# Nanobody mutants against a ribonuclease P protein

The nanobody covered a surface made of loops, a helical stretch and the C-terminal tail of the ribonuclease P protein component from Katanobacteria. Structures and outcomes alike were computed, with no assay behind them.

Target sequence: MLIKKHRLTTRYEYGKVRRDGTHIPSRFFHLYYLKRYDPTEDTKVGIVVSNKFSKSAPERNHLKRIFREIIRTNFGKIKSGYWIVVHPKFNAKEAKYEKINLDFLKILQKSPFAQEL

Starting nanobody: QVQLVESGGGLVQAGDSLTLSCAASGRISDRYYIGWFRQHPGKEREFVASIRWGYNVTYYADSVKGRFTISRDDVKNMVYLQMNSLKPEDTAVYYCAALYAGRKLLKPESYDYWGQGTQVTVSS

Here is the predicted structure of the unmutated complex.
Amino acid sequence: MLIKKHRLTTRYEYGKVRRDGTHIPSRFFHLYYLKRYDPTEDTKVGIVVSNKFSKSAPERNHLKRIFREIIRTNFGKIKSGYWIVVHPKFNAKEAKYEKINLDFLKILQKSPFAQEL
Amino acid sequence: QVQLVESGGGLVQAGDSLTLSCAASGRISDRYYIGWFRQHPGKEREFVASIRWGYNVTYYADSVKGRFTISRDDVKNMVYLQMNSLKPEDTAVYYCAALYAGRKLLKPESYDYWGQGTQVTVSS
Repeated sequence: MLIKKHRLTTRYEYGKVRRDGTHIPSRFFHLYYLKRYDPTEDTKVGIVVSNKFSKSAPERNHLKRIFREIIRTNFGKIKSGYWIVVHPKFNAKEAKYEKINLDFLKILQKSPFAQEL
Repeated sequence: QVQLVESGGGLVQAGDSLTLSCAASGRISDRYYIGWFRQHPGKEREFVASIRWGYNVTYYADSVKGRFTISRDDVKNMVYLQMNSLKPEDTAVYYCAALYAGRKLLKPESYDYWGQGTQVTVSS
């Protein structure tokens, strides 16, 4: 689980990323990111699973836990200065953790928010 | 804001192992990488390895992959470089350095804080 300073928490933050951010689709999720004006501020991530995808609260919470862990274990590869929102797709429900993690790493490689060498 | 002090350098023979330590103090946070560079005589500093503070994300130069391991101890504010199977070409002054995450990891110019260096000499 990400520590508090790395979590998107407000309607404003989520709204700004959705309106002004750049979309990257992938096999198991949609990702939106917004570069912050100050590149030194802490990167924040939010995960959104809507009732439209599943009315089962345990199922939604399970998806959130999977994606939180993927983000947590890969967070050290992400630059500061970004707001990121992840929307799991319905097919992530039945996918193995390892496959979703590989999908995330593939997106990270294409992204401007990956730590540069 | 961040102070770095290396230790553990010395003279060893080819095939030996050696552990370098870097004591970090000041305002360390998970916005930093701590890494190692080395400088051969007459050459520019070259990247060896780095670790993101607070995470187990590591990067290694190709020349040391499989032989060197970087690790950290957040309680002691220490970063370690375990060097195995040492070769004469590993002979250099080794520097600990801190990089603000978001800058380029391989470029010495990106690093804001540097230790004084510790000599490693590997004889054949």

Numbering runs sequentially along each chain, not by an antibody scheme. In the starting model, the binder's CDR1 lay near target K5, H6 and D42, CDR2 covered target F75 to I78, and CDR3 reached from target P39 and T40 to the tail, Q115 to L117. All mutations were in the binder, and each mutant was compared with its parent, the best design up to that point.

## 1. R31N

R31, in CDR1, formed a salt bridge with target D42 and hydrogen-bonded to the backbone of target T40. Binding was evaluated for R31N, which was predicted to help, and the mutant became the parent. N31 hydrogen-bonded to target D42, and binder D30 no longer sat close to that like charge. A short, neutral partner may suit this spot better than a long, flexible cation.

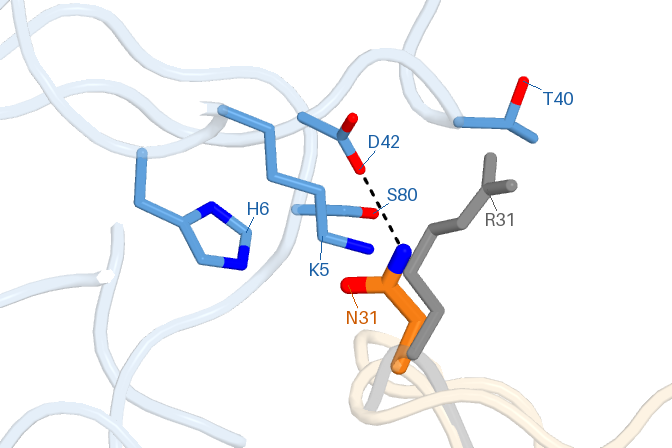
R31N near target T40 and D42, with the old side chain gray, the new one orange and target residues blue. Here and below, any dashes link polar atoms that lie close in one sampled model; the text goes by what most predictions agree on, which may be fewer bonds.

## 2. V57S/G102F

V57, in CDR2, rested against target G76 and K77, while the backbone of G102, in CDR3, hydrogen-bonded to target Q115. The double mutant was predicted to associate more readily than the parent, and both mutations were kept. S57 touched only target G76, F102 lay against target P39 and T40, and binder K104 gained contact with target E116. An aromatic ring covering a proline is a plausible source of the gain, but neither mutation was tested alone.

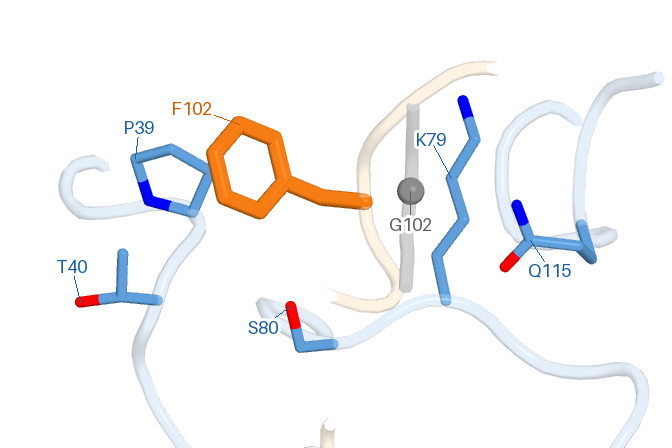
G102F beside target P39, T40 and Q115.

## 3. A101S

A101, in CDR3, only grazed target I78, K79, S80 and Q115. The modelled interaction was essentially unaffected by A101S, so the parent stayed. S101 hydrogen-bonded to the backbone of target S80, and its own backbone bonded to target Q115. The new bonds may only have repaid the cost of taking a hydroxyl out of water.

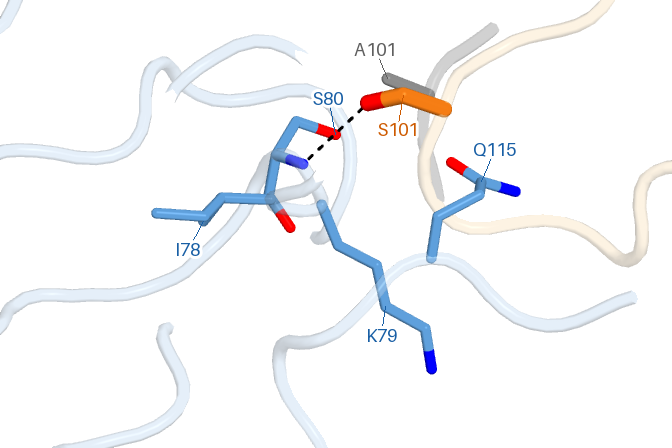
A101S among target I78, K79, S80 and Q115.

## 4. S57A/L105P

S57 touched target G76. L105, in CDR3, lay against target L117 and shared a main-chain hydrogen bond with target E116. Following S57A/L105P, the complex showed severely impaired predicted binding, and the pair was dropped. Both side-chain contacts survived, but the bond to target E116 did not. Proline has no amide hydrogen to donate, making L105P the likelier cause, though this mutant could not separate the two.

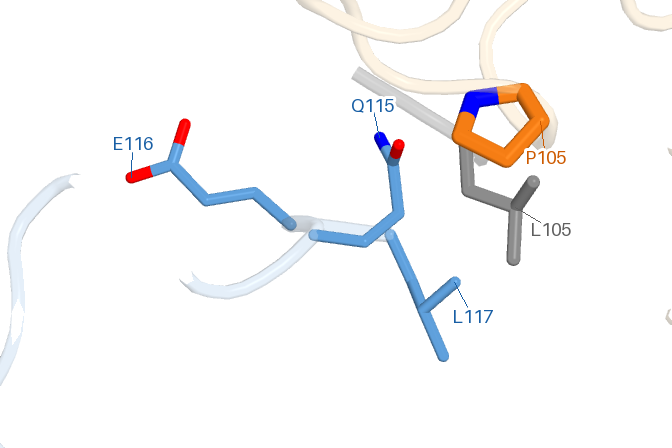
L105P at target Q115, E116 and L117.

## 5. S29R

S29, in CDR1, made only glancing contact with target K5. For the binder carrying S29R, predicted association was disfavored relative to the parent, which was retained. R29 found no stable partner, and binder N31 traded its bond to target D42 for one to the backbone of target T40. The larger side chain may have unsettled the loop.

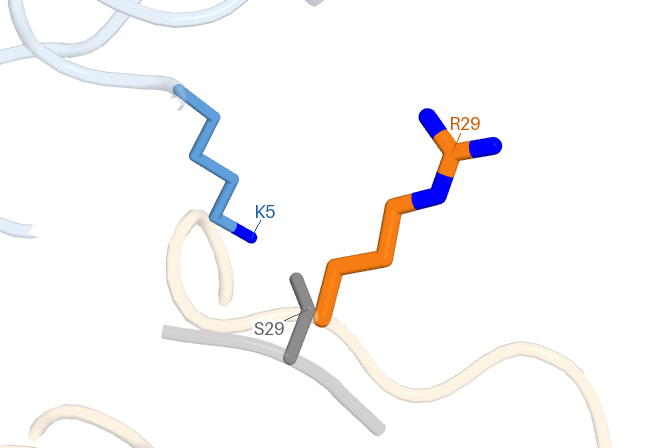
S29R near target K5.

## 6. N31H/K104N

N31 hydrogen-bonded to target D42, and K104, in CDR3, leaned on target E116. With the binder modified by N31H/K104N, its computed affinity fell sharply, and neither mutation was kept. H31 still bonded to target D42 and N104 still touched target E116, while binder D30 lost its packing against target H6. Crowding in CDR1 or the loss of a positive charge beside a glutamate could each have contributed.

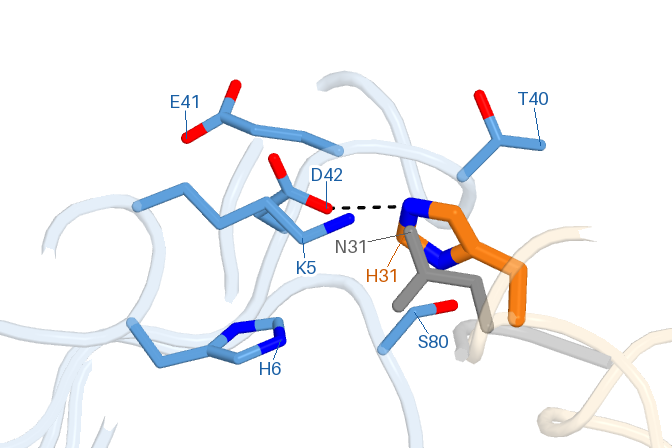
N31H near target H6, T40 and D42.

## 7. S29L

S29, which just brushed target K5, was changed to leucine. S29L was predicted to hurt binding badly and was discarded. L29 made no lasting contact with the target, and the contacts did not explain the loss. Since both a charged and a hydrophobic replacement fared worse, the small serine may matter for the shape of CDR1.

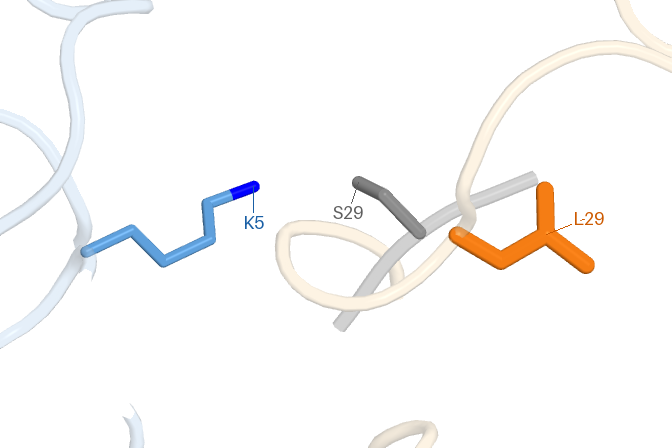
S29L near target K5.

## 8. L105P

L105, with its main-chain bond to target E116 and its side chain against target L117, was now changed to proline alone. This variant was predicted to associate far less readily than the parent and was set aside. No reliable binding arrangement emerged, so its contacts could not be read. Proline was thus enough for a large loss without S57A, possibly because it disrupted backbone pairing with the target's tail.

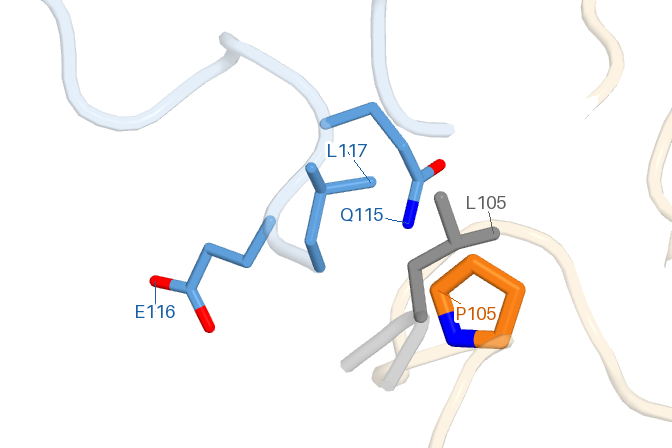
L105P beside target Q115, E116 and L117.

## 9. Y33L

Y33, in CDR1, hydrogen-bonded to the backbone of target G76 and rested against target Q115. The modelled interaction benefited from Y33L, which was carried forward. L33 kept the contact with target Q115 and gave up the hydrogen bond. The contacts offered no clear explanation, though a smaller nonpolar side chain may fit more easily between the target's helix and tail.

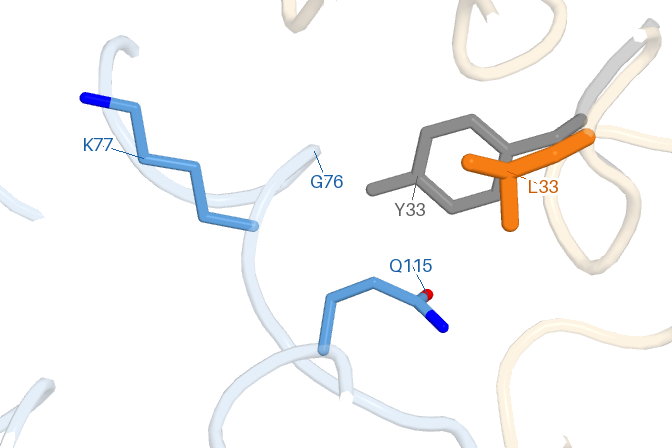
Y33L near target G76, K77 and Q115.

## 10. A101S

In the new parent, the backbone of A101 hydrogen-bonded to target Q115. Following A101S, the complex showed about the same predicted binding, and alanine stayed. S101 bonded to both the backbone and the side chain of target S80. As before, extra hydrogen bonds brought no evident advantage, suggesting that either small residue would serve.

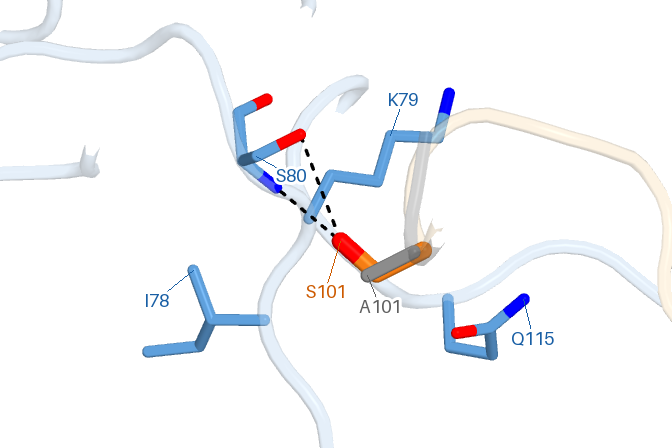
A101S near target S80 and Q115.

## 11. L105Y

L105 nestled against target Q115 and L117 and paired its backbone with that of target E116. For the binder carrying L105Y, predicted association was strongly disfavored, and the parent stood. Y105 kept the backbone bond and touched all of these residues, but binder F102 aside, the surrounding contacts shifted: binder Y59 lost target L117 and binder K104 gained it. The ring may have displaced the tail, implying that this position needs the right side-chain shape as well as an ordinary backbone.

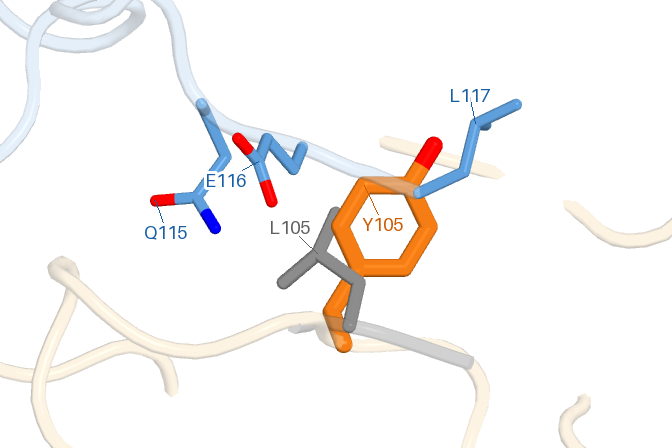
L105Y against target Q115, E116 and L117.

## 12. N31R/F102G

N31 hydrogen-bonded to target D42, and F102 covered target P39 and T40. With both returned to their starting residues, computed affinity fell steeply, and the reversions were dropped. R31 regained its salt bridge, but G102 only skimmed target K79 and Q115. Binder D30 and L33 also lost their packing against target H6 and Q115, respectively. The result agreed with the earlier gains without showing how much each position contributed.

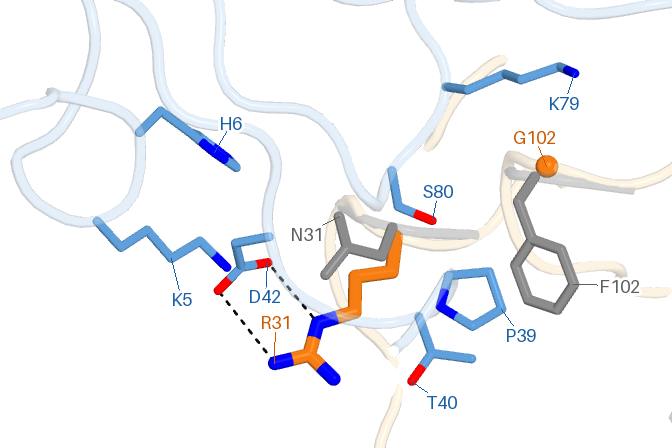
N31R/F102G near target P39, T40 and D42.

## 13. L33N/Y55R

L33 touched target Q115, and Y55, in CDR2, lay over target F75 and G76. Binding was evaluated for L33N/Y55R, which was predicted to weaken it, so the parent remained. N33 hydrogen-bonded to target Q115, and R55 covered the same residues as the tyrosine had. Both mutations put more polar groups into packed positions, which may have carried a desolvation cost, but their effects were not separated.

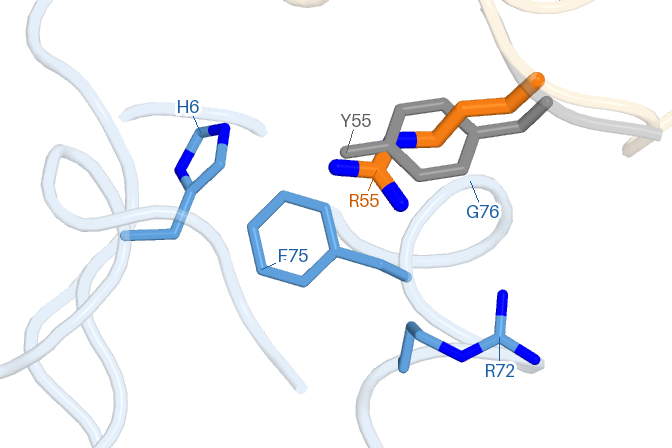
Y55R near target R72, F75 and G76.

## 14. F102L/L105F

F102 sat against target P39 and T40, while L105 held the target's tail from Q115 to L117. The double mutant was predicted to associate much less readily than the parent and was not kept. Its placement on the target was too uncertain to assign contacts. A poorly fitting ring at 105 would echo L105Y, although losing the ring at 102 could also have mattered.

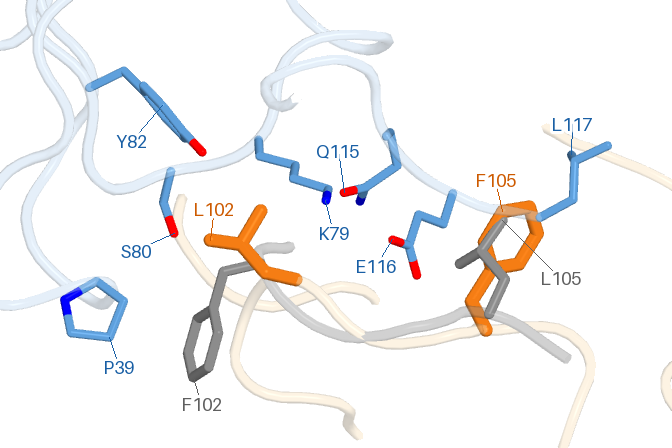
F102L/L105F near target P39, Q115, E116 and L117.

## 15. Y55V

Y55 spread its ring over target F75 and G76. The modelled interaction suffered greatly with Y55V, and tyrosine was retained. V55 hardly reached either residue, and binder L33 lost contact with target Q115. New contacts from binder D30, N31 and R52 did not make up the difference. Glycine leaves the target's backbone exposed here, and valine was probably too short to cover it.

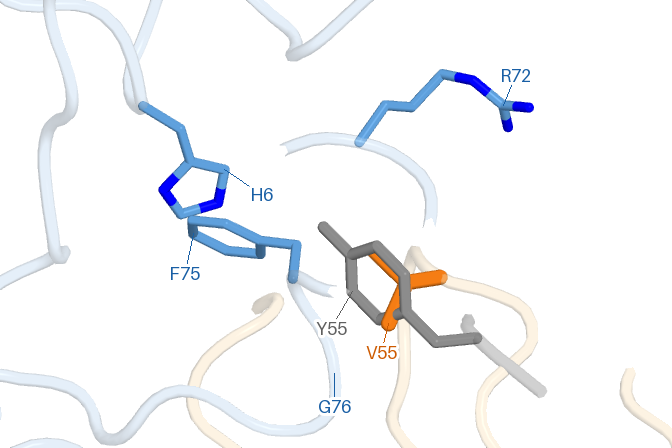
Y55V near target F75 and G76.

## 16. D30N/Y59R

D30, in CDR1, formed a salt bridge with target K5 and both touched and hydrogen-bonded to target H6, though it again lay near the like charge of target D42. Y59, in CDR2, rested on target Q115 and L117. Following D30N/Y59R, predicted binding was heavily impaired, and the pair was discarded. N30 kept only the packing against target H6, and R59 only that against target L117. The lost salt bridge or the lost aromatic surface could each have been responsible.

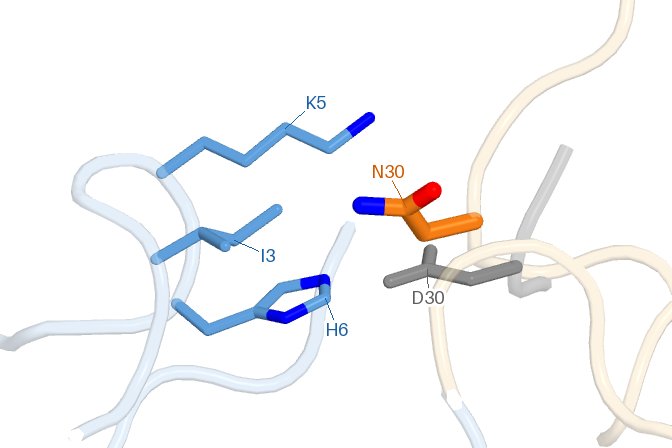
D30N near target I3, K5 and H6.

## 17. Y59F/D112E

Y59 lay against target Q115 and L117, whereas D112, in CDR3, had no consistent contact with the target. For the binder carrying Y59F/D112E, predicted association was favored over the parent, and both mutations were kept. F59 settled against target K77 and Q115, E112 stayed clear of the target, and binder K104 gained a salt bridge with target E116. Removing the hydroxyl may have let the ring reseat, but an indirect effect of E112 on CDR3 could not be excluded.

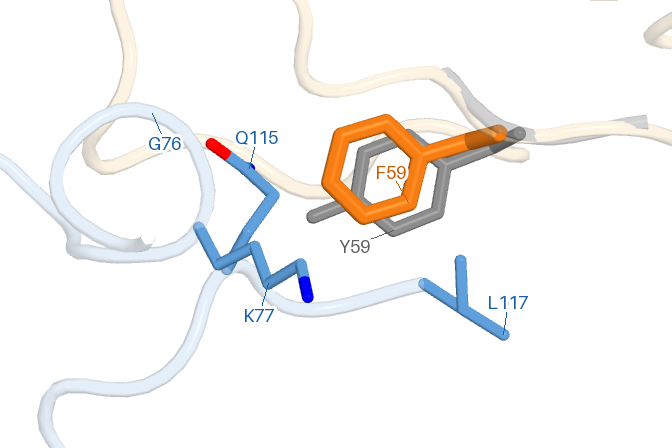
Y59F near target K77, Q115 and L117.

## The resulting design

The best design overall carried R31N/Y33L/V57S/Y59F/G102F/D112E. It was predicted to bind far better than the starting nanobody, and its interface was modelled with confidence.

Final sequence: QVQLVESGGGLVQAGDSLTLSCAASGRISDNYLIGWFRQHPGKEREFVASIRWGYNSTFYADSVKGRFTISRDDVKNMVYLQMNSLKPEDTAVYYCAALYAFRKLLKPESYEYWGQGTQVTVSS

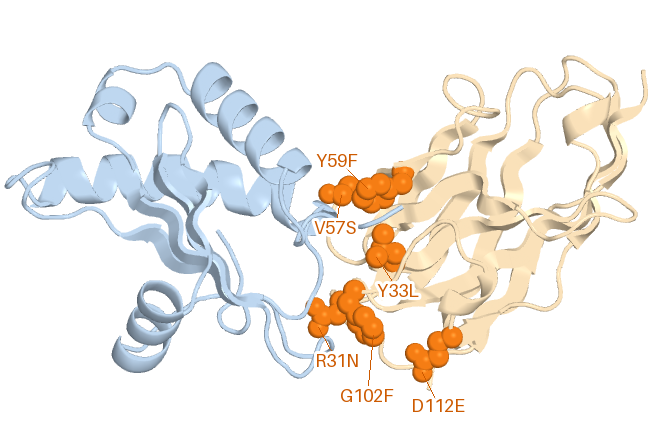
The whole final complex, with the target pale blue, the binder pale orange and side chains that differ from the start as orange spheres.

## What the target wants

At the target's tail, the predictions favored leucine at binder position 105, lying against target Q115 and L117 and pairing with their stretch of backbone. Binder L106 also covered target L117, K104 supplied a positive charge for target E116, and the backbones of A101 and R103 bonded to target Q115.

Around target F75 to I78, they favored the broad ring of binder Y55, with R52 bonding to the target's backbone. Leucine at binder position 33 did better than tyrosine. At target P39 and T40, the favored designs presented the aromatic Y100 and F102. Binder F102, S57, F59 and E112 all arrived in pairs, so their individual value remained uncertain, and R52, Y100, R103 and L106 were never varied.

In CDR1, the favored arrangement was an acidic D30 facing target K5 and H6, and a short, neutral N31 facing target D42. The predictions argued against proline or an aromatic ring at binder position 105, a short side chain such as valine at 55, and bulky residues at 29. They also gave no reason to add polar contacts for their own sake: serine at 101 gained nothing, while R31N and Y33L each gave one up and improved predicted binding.